Engineer: The target is a GLPGLI family protein from Bergeyella zoohelcum: MKNTIYLLFLAFCISFNVNAQNVYPLGTSFISLPDKAYLKDLNNELDSYIGKYAAMDNGKIIELNITKHLKVEAPGTANNIYYQDVLRVKVVIKNQQGQLIYENFTHPDDEFKSTFIMPARDTLVFYYSGTNCAVGWGSIFLKKLNATQIQWNYKPESARTEKCPNADLTLYLPQTKDLIFTKQ

The starting minibinder is: EAMTDEDARRAERLEKKFERALANAKSQEELQRLFDEFSKLFEDALKNGDDDAAFRLSPILYRLMEDLAQ

Predicted complex (target, then binder):
């Protein structure tokens, strides 16, 4: 009787994990995933980046707020939806007087999402969709240097503004290979 | 260090290929062909253990997925 209850309880718990059978680690290719696959942070590769960070570049104060979001729906393909654990980055840039220059909340560019982890390099890649008309779009690389410091690497892709001839071409994000952000 | 310079040159060539191809894509069908091409490059990079190429290709594929969703 007692062993039968344990077996029923175990079977019951296994049944609740049906969706977990379609679960893959973050380093898995997101191409040709099974429908509704979940790229989950099984290896705890995101948590060390969470927090608030600051750096200075060209007299400007740059602040990052990095948060983890579970099971976010990715863009996917026409016939395939997948989900992923991601980091999102909120950016605030201030001048020396503390006045706001830029934040990524006033644009359709909350797409500082981690897309692929490179375990051999302790680096996350973020897709940045840019500002109006994709100005400044590109890849942002955050490399974990230690418990309190991350290295920022960003170079915008070429302009794709031929459909937006009057677009504001201002680039706000620091274009560096080695800017160090320190956890606050 | 020489490998780092070669990786940087390869990454730059790949990004330029993408930018030229994207500038020429005028339809959903053309965007889909571009996505299929870069998906093949990404899967080949993973198969060959070319982490640097895979690393650079992933945001390109994200951009293409976003464009195709529109």
């Amino acid at each position: 009787m007692k062993n039968t209850i344990y077996l029923l309880f175990l079977a019951f718990c296994i049944s609740f994990n049906v969706n977990a059978q379609n679960v893959y680690p973050l380093g898995t290719s997101f191409i040709s995933l099974p429908d509704k696959a979940y790229l989950k942070d099984l290896n705890n590769e995101l948590d060390s980046y969470i927090g608030k960070y600051a750096a200075m570049d060209n007299g400007k104060i740059i602040e990052l707020n990095i948060t983890k979001h579970l099971k976010v729906e990715a863009p996917g393909t026409a016939n395939n939806i997948y989900y992923q654990d991601v980091l999102r980055v909120k950016v605030v840039i201030k001048n020396q007087q503390g006045q706001l220059i830029y934040e990524n909340f006033t644009h359709p560019d909350d797409e500082f999402k981690s897309t692929f982890i490179m375990p051999a390099r302790d680096t996350l890649v973020f897709y940045y969709s840019g500002t109006n008309c994709a100005v400044g779009w590109g890849s942002i690389f955050l490399k974990k240097l230690n418990a309190t410091q991350i290295q920022w690497n960003y170079k915008p892709e070429s302009a794709r503004t031929e459909k937006c001839p009057n677009a504001d071409l201002t680039l706000y994000l620091p274009q560096t290979k080695d800017l160090i952000f320190t956890k606050q | 260090e020489a490998m780092t310079d070669e990786d940087a040159r390869r990454a730059e060539r790949l990004e330029k290929k993408f930018e030229r191809a994207l500038a020429n894509a005028k339809s959903q069908e053309e965007l889909q062909r571009l996505f299929d091409e870069f998906s093949k490059l990404f899967e080949d990079a993973l198969k060959n253990g070319d982490d640097d190429a895979a690393f650079r290709l992933s945001p390109i594929l994200y951009r293409l997925m976003e464009d195709l969703a529109q």

Analyst: Every structure here, and every verdict on whether binding rises, falls or holds, is computed rather than measured.

Engineer: The first round mutates the binder with L22→E, R56→F, S58→Q and R63→G. Is that an improvement or a regression?

Analyst: A predicted regression. E22 gains a salt bridge to target R160, Q58 keeps the serine's contacts, and position 56 has no steady partner either way. Glycine at 63, however, gives up most of the arginine's packing against target Y127, W137 and R160. It also tends to destabilize helices, so it is a plausible culprit.

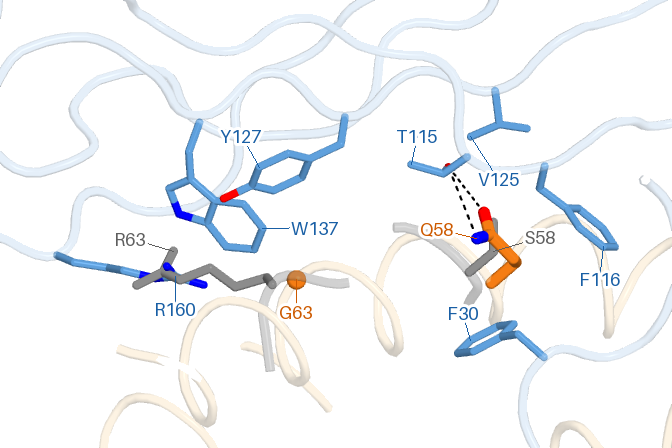
S58→Q and R63→G near target F30, T115, Y127 and W137, with old side chains gray, new ones orange and target residues blue. Here and below, any dashes link polar atoms that lie close in one sampled model; a bond that most other predictions lack is treated as absent in the text.

Engineer: Back on the starting design, are D7→E, L22→F, Y62→F and M65→F enhancing, neutral or detrimental?

Analyst: Neutral, by prediction. E7 forms a salt bridge with target R121, and F22 adds a backbone hydrogen bond to target R160. In helix 3, F62 lacks the hydroxyl that bonded to target Y82, and target F30 now touches position 62 instead of 65. Gains and losses may cancel.

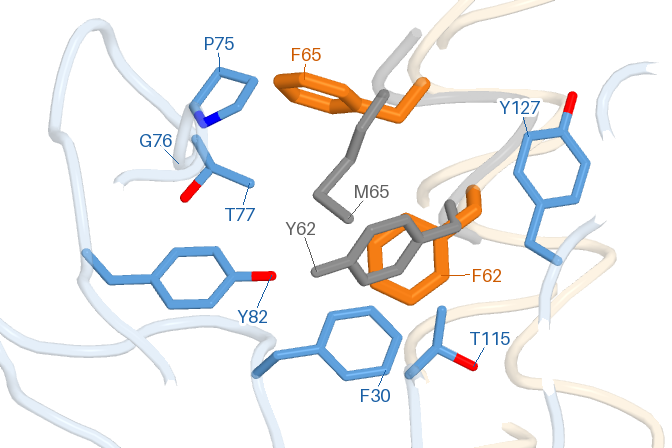
Y62→F and M65→F beside target F30, P75, Y82 and Y127.

Engineer: If F18→Y, E43→R, Y62→F and R63→I were made, would binding suffer?

Analyst: Yes, it is predicted to suffer badly, and the complex cannot be modelled with confidence. The original residues packed against target W137 and Y127 and hydrogen-bonded to target S29 and Y82. Y62→F was tolerated in the previous combination, which casts suspicion on the other three without singling one out.

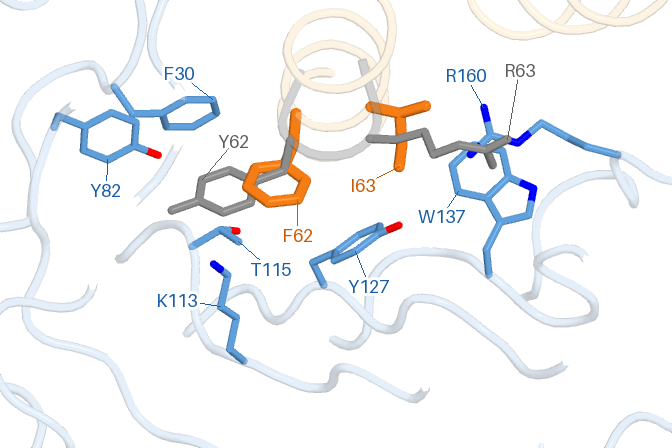
Y62→F and R63→I with target Y82, Y127, W137 and R160.

Engineer: Tighter or looser after M3→P alone?

Analyst: Neither, in the prediction. Position 3 lies in the binder's opening loop, where neither methionine nor proline keeps steady contact with the target. The starting design remains the best design so far.

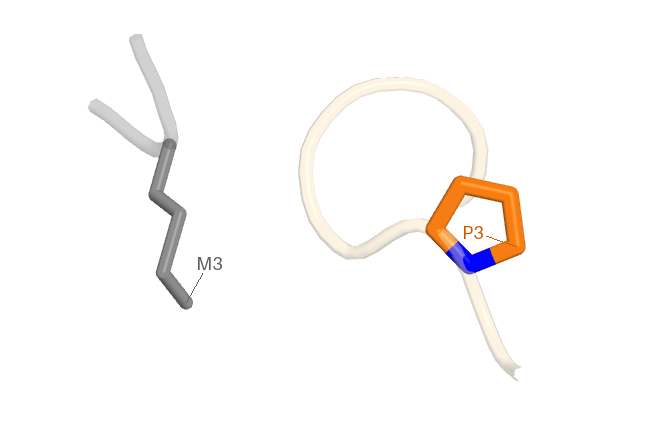
M3→P, with the old binder laid onto the new pose and no target residue close enough to draw.

Engineer: Do S39→Y and D51→Y make an improvement or a regression?

Analyst: A regression, as modelled. Y51 packs against target M118 as the aspartate did, but Y39 in helix 2 loses the serine's contact with target I31. The binder shifts, pulling its F18 off target W137 and its F42 and L61 off target F30. Tyrosine may be too bulky at 39.

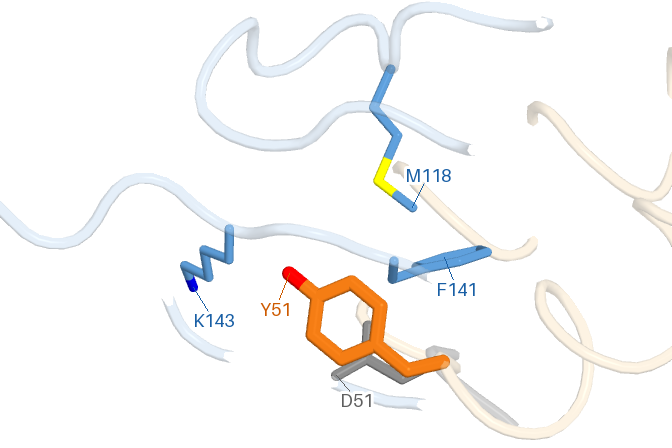
D51→Y near target M118 and F141, with the old binder laid onto the new pose.

Engineer: How would you classify D52→Y, A54→Y, S58→T and E66→F, all in helix 3?

Analyst: Detrimental to predicted affinity. Y54 reaches target F116 and M118, and F66 lies against target P75 and Y127, while Y52 finds no steady partner. T58 loses the serine's hydrogen bond to target T115 and its contact with target F30. A branched side chain may fit poorly there, though any of the four could contribute.

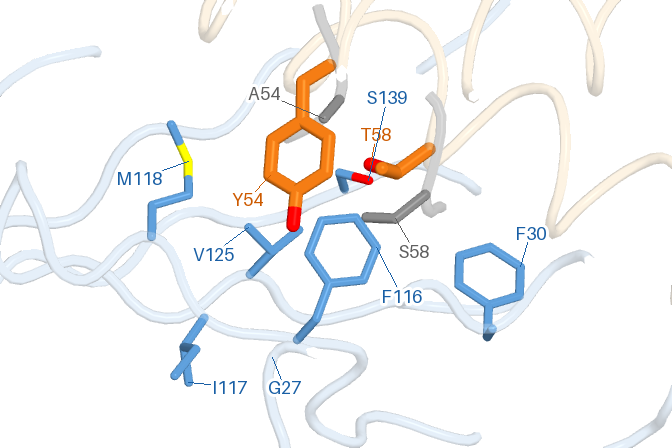
S58→T and A54→Y among target F30, F116 and M118.

Engineer: Would binding suffer with E19→D and E66→Y?

Analyst: No, it is expected to hold steady. D19 hydrogen-bonds to the backbone of target S158 but still puts a negative charge near target E157. Y66 removes a similar repulsion with target E111 and touches target P75, yet gives up the glutamate's hold on target Y127. Neither these exchanges nor a new salt bridge from binder E12 to target K155 displaces the starting design.

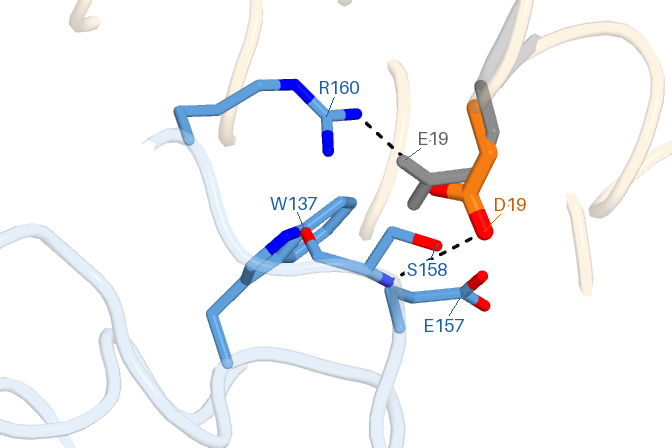
E19→D beside target E157 and S158.

Engineer: Tighter or looser with Y62→W and E66→I?

Analyst: Tighter, by prediction, so this becomes the best design so far. The larger ring of W62 keeps contact with target P75, T115 and Y127 and adds F116, although the hydrogen bond to target Y82 goes in this model. I66 replaces an acid near target E111 with a hydrophobic side chain against target P75 and Y127. Both seem to suit this largely nonpolar patch, and their contributions cannot be separated.

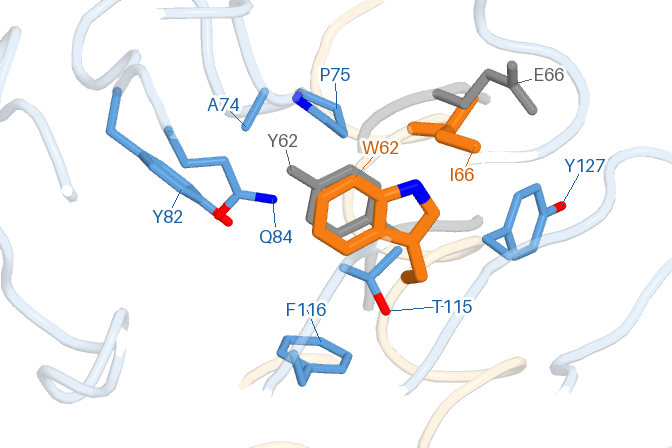
Y62→W and E66→I against target P75, T115, F116 and Y127.

Engineer: Building on that, do E43→V, G49→D, F55→E and W62→M bring an improvement or a regression?

Analyst: A computed regression. V43 cannot keep the hydrogen bond to target S29, while D49 retains the backbone bond to target R121. E55 puts a charge against target F141, and M62 leaves target P75 and F116 as the binder shifts. Removing two aromatic rings from the binding face probably costs more than the new contacts return.

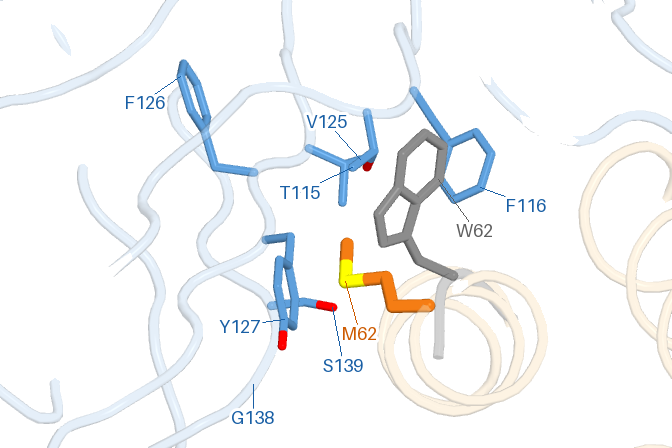
W62→M with target T115, F116, V125 and Y127.

Engineer: What about E1→Q, M3→P, E15→H and L22→Y: enhancing, neutral or detrimental?

Analyst: Enhancing, the prediction says, and all four carry forward. In helix 1, H15 hydrogen-bonds to target E157 and packs against it, where glutamate offered a like charge. Y22 spans target W137 and R160, whereas leucine reached only R160. The pose shifts, and P3 now touches target R121, while Q1 has no steady partner. M3→P was neutral by itself earlier, so the helix 1 mutations are the likelier contributors.

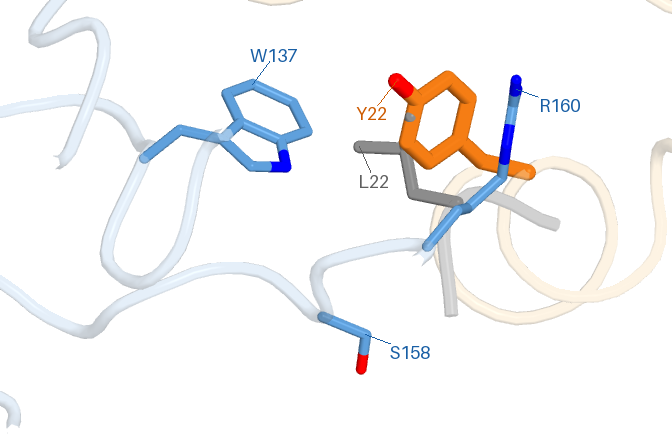
L22→Y beside target W137 and R160, with the old binder laid onto the new pose.

Engineer: If E19→R, L46→F, R56→L and R63→Y were added, would binding suffer?

Analyst: No, predicted binding stays level, so they are not kept. R19 turns repulsion with target E157 into a salt bridge, and Y63 hydrogen-bonds to target S139 and E157. F46 adds contact with target T28, while L56 has no steady partner. But binder H15 loses its hold on E157, so the newcomers may just be taking over a partner that was already engaged.

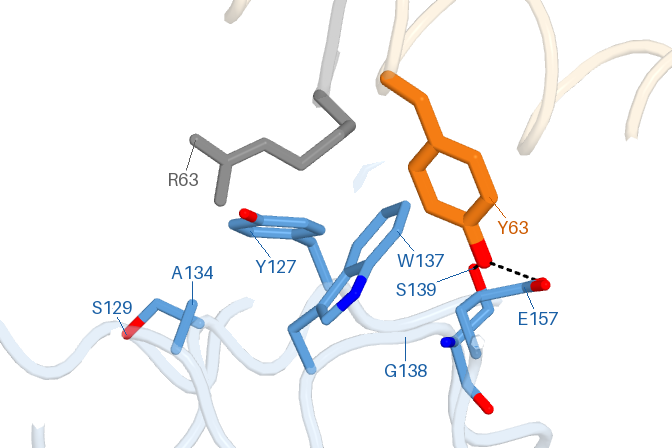
R63→Y among target Y127, W137, S139 and E157.

Engineer: Tighter or looser with D51→Y on its own?

Analyst: Tighter in the model, making it the best design so far. Both residues touch target M118, so the contacts alone don't explain the gain, but an aromatic ring plausibly suits methionine better than a carboxylate does. This also points to S39→Y as the trouble in the earlier pairing, although the rest of the binder has changed since.

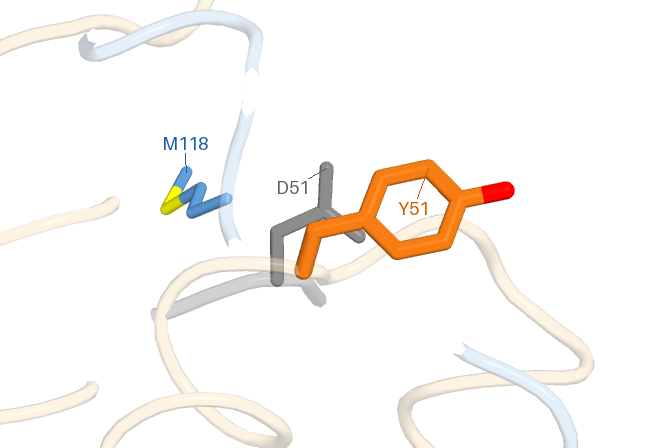
D51→Y next to target M118.

Engineer: Is W62→Q an improvement or a regression on that design?

Analyst: A large predicted regression. By now W62 nestles among target F30, A74, P75, K113, T115 and Y127 and hydrogen-bonds to Y82. Glutamine keeps only Y127, and binder M65 and I66 both lose target P75. The broad ring appears to fill this site and to hold its neighbors in place, which a slimmer polar side chain cannot do.

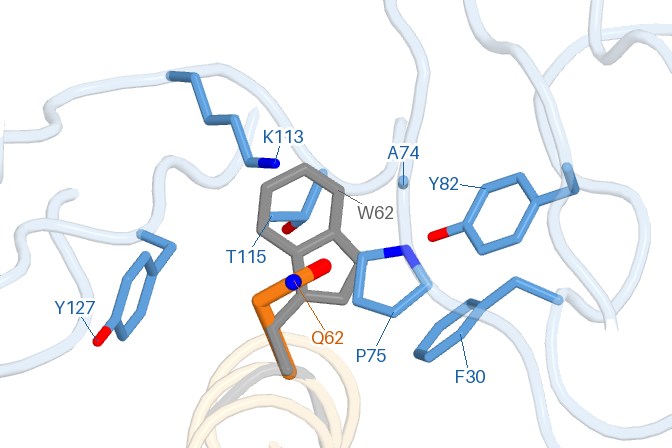
W62→Q amid target F30, P75, Y82, T115 and Y127.

Engineer: How do A25→N, E43→A, D52→S and R63→H classify?

Analyst: As detrimental, computationally. N25 keeps the backbone bond to target R160, and H63 preserves the contacts with target Y127 and W137. The likelier cost lies in the two acids removed: A43 loses target S29 and I31, and S52 loses a salt bridge to target R121. So acidic residues seem useful where the target offers them a partner.

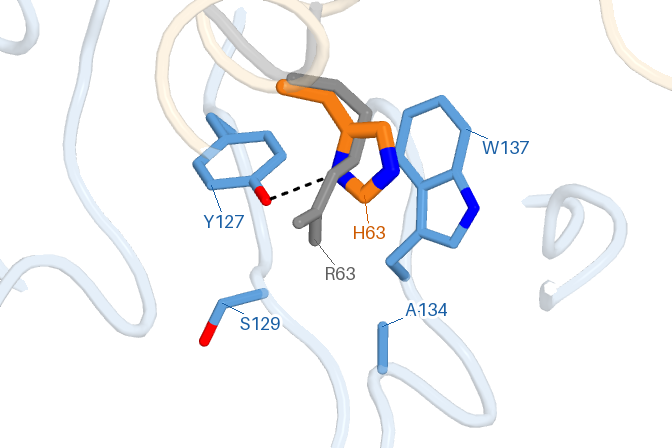
R63→H beside target Y127 and W137.

Engineer: Would binding suffer under F55→Q, S58→N, W62→Q and M65→K?

Analyst: Yes, it is expected to weaken. F55 covers target strand residues F116 to M118, T123 to V125 and F141, of which glutamine retains only F116 and F141. Q62 again loses much of the tryptophan's reach. N58 keeps the serine's contacts, and K65 adds hydrogen bonds to target Y82 and the P75 backbone, but these apparently cannot replace the lost hydrophobic packing.

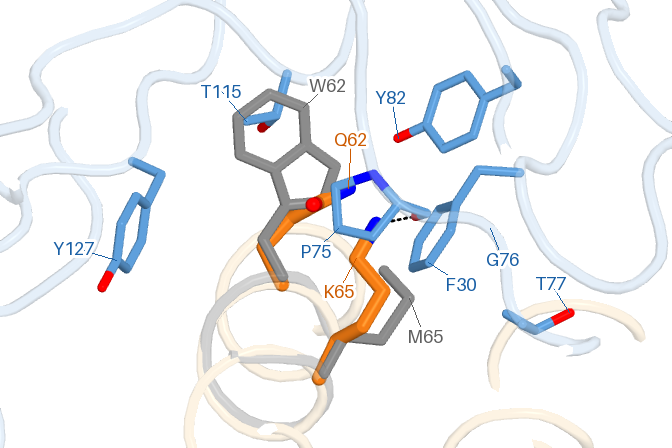
W62→Q and M65→K near target F30, P75, Y82 and T115.

Engineer: Tighter or looser after A25→F, F35→H, L46→I and F55→L?

Analyst: Neither, really, by prediction, so the best design so far stands. L55 covers much of the same target strand surface, suggesting that hydrophobic bulk matters more there than aromaticity. I46 retains target S29 and F116. H35 loses target I31 and T77, which may be offset by F25 packing against target R160.

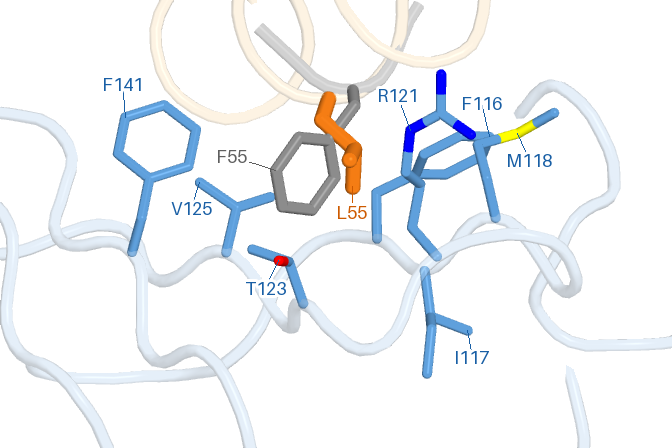
F55→L over target F116, M118, T123 and V125.

Engineer: Taken alone, is S58→N an improvement or a regression?

Analyst: A large regression, as computed. Asparagine still hydrogen-bonds to target T115 but no longer packs against target F30 and F116, and binder P59 loses target Y127. Serine's small size probably lets helix 3 sit close. Curiously, the combination containing both this and W62→Q fell less than either does alone, with N58 keeping its packing, so these effects are not additive.

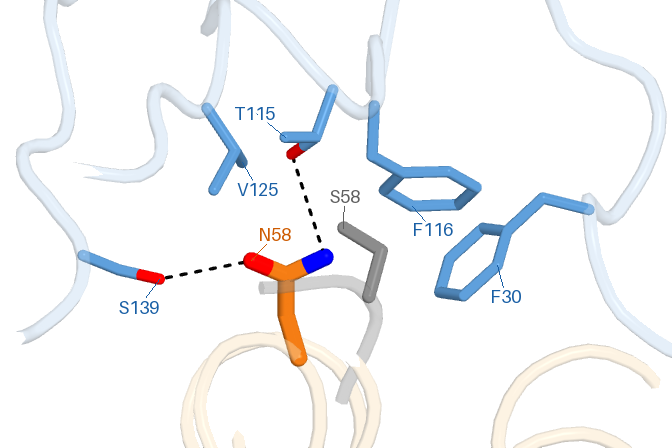
S58→N beside target F30, T115 and F116.

Engineer: And F18→L: enhancing, neutral or detrimental?

Analyst: Strongly detrimental in the prediction. Leucine loses the phenylalanine's contact with target W137. The damage spreads, with binder S58 losing its hydrogen bond to target T115 and binder L31 leaving target R160, despite new bonds from binder E19 to target S158. The ring seems to help seat the whole binder.

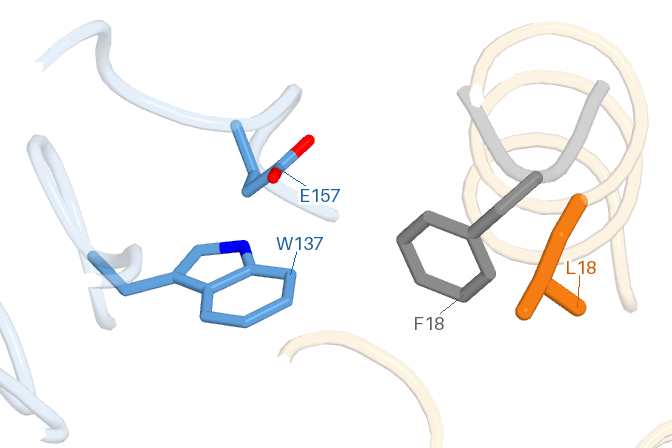
F18→L near target W137 and E157.

Engineer: Which design comes out best overall?

Analyst: The one carrying E1→Q, M3→P, E15→H, L22→Y, D51→Y, Y62→W and E66→I. It has a confidently modelled interface and is predicted to bind far better than the start: QAPTDEDARRAERLHKKFERAYANAKSQEELQRLFDEFSKLFEDALKNGDYDAAFRLSPILWRLMIDLAQ

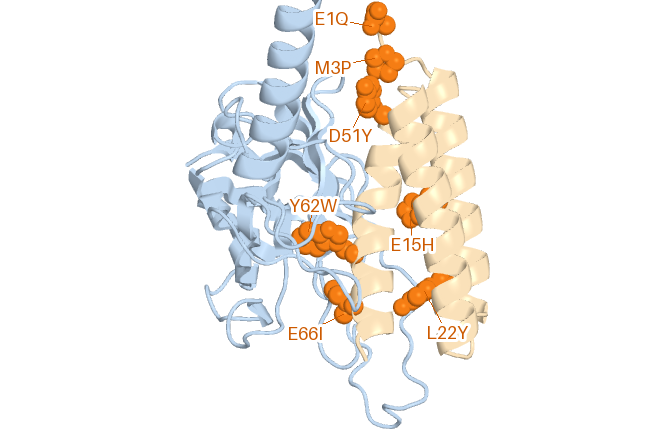
The final complex, with the target pale blue, the binder pale orange and side chains that differ from the start as orange spheres.

Engineer: What does this target want from a binder?

Analyst: The predictions favor a largely hydrophobic helix 3 laid across the target's strands and loops. That means tryptophan at 62 between target P75, T115 and Y127, nonpolar neighbors at 65 and 66, phenylalanine or perhaps leucine at 55, and tyrosine at 51 against target M118. Position 58 does best as serine, since every design with something larger there fared worse.

On helix 1, they favor phenylalanine at 18 against target W137 and, with less certainty, tyrosine at 22 by target R160 and histidine at 15 by target E157. Helix 2 covers target S29 to I31, with binder F42, E43 and a small residue at 39, and binder D52 pairs with target R121.

The clearest things to avoid are glutamine at 62, asparagine at 58 and leucine at 18. Combined mutations also caution against polar residues at 55, glycine at 63 and removing acids that have partners. Extra salt bridges and hydrogen bonds often bring no predicted gain, especially when packing is lost alongside them.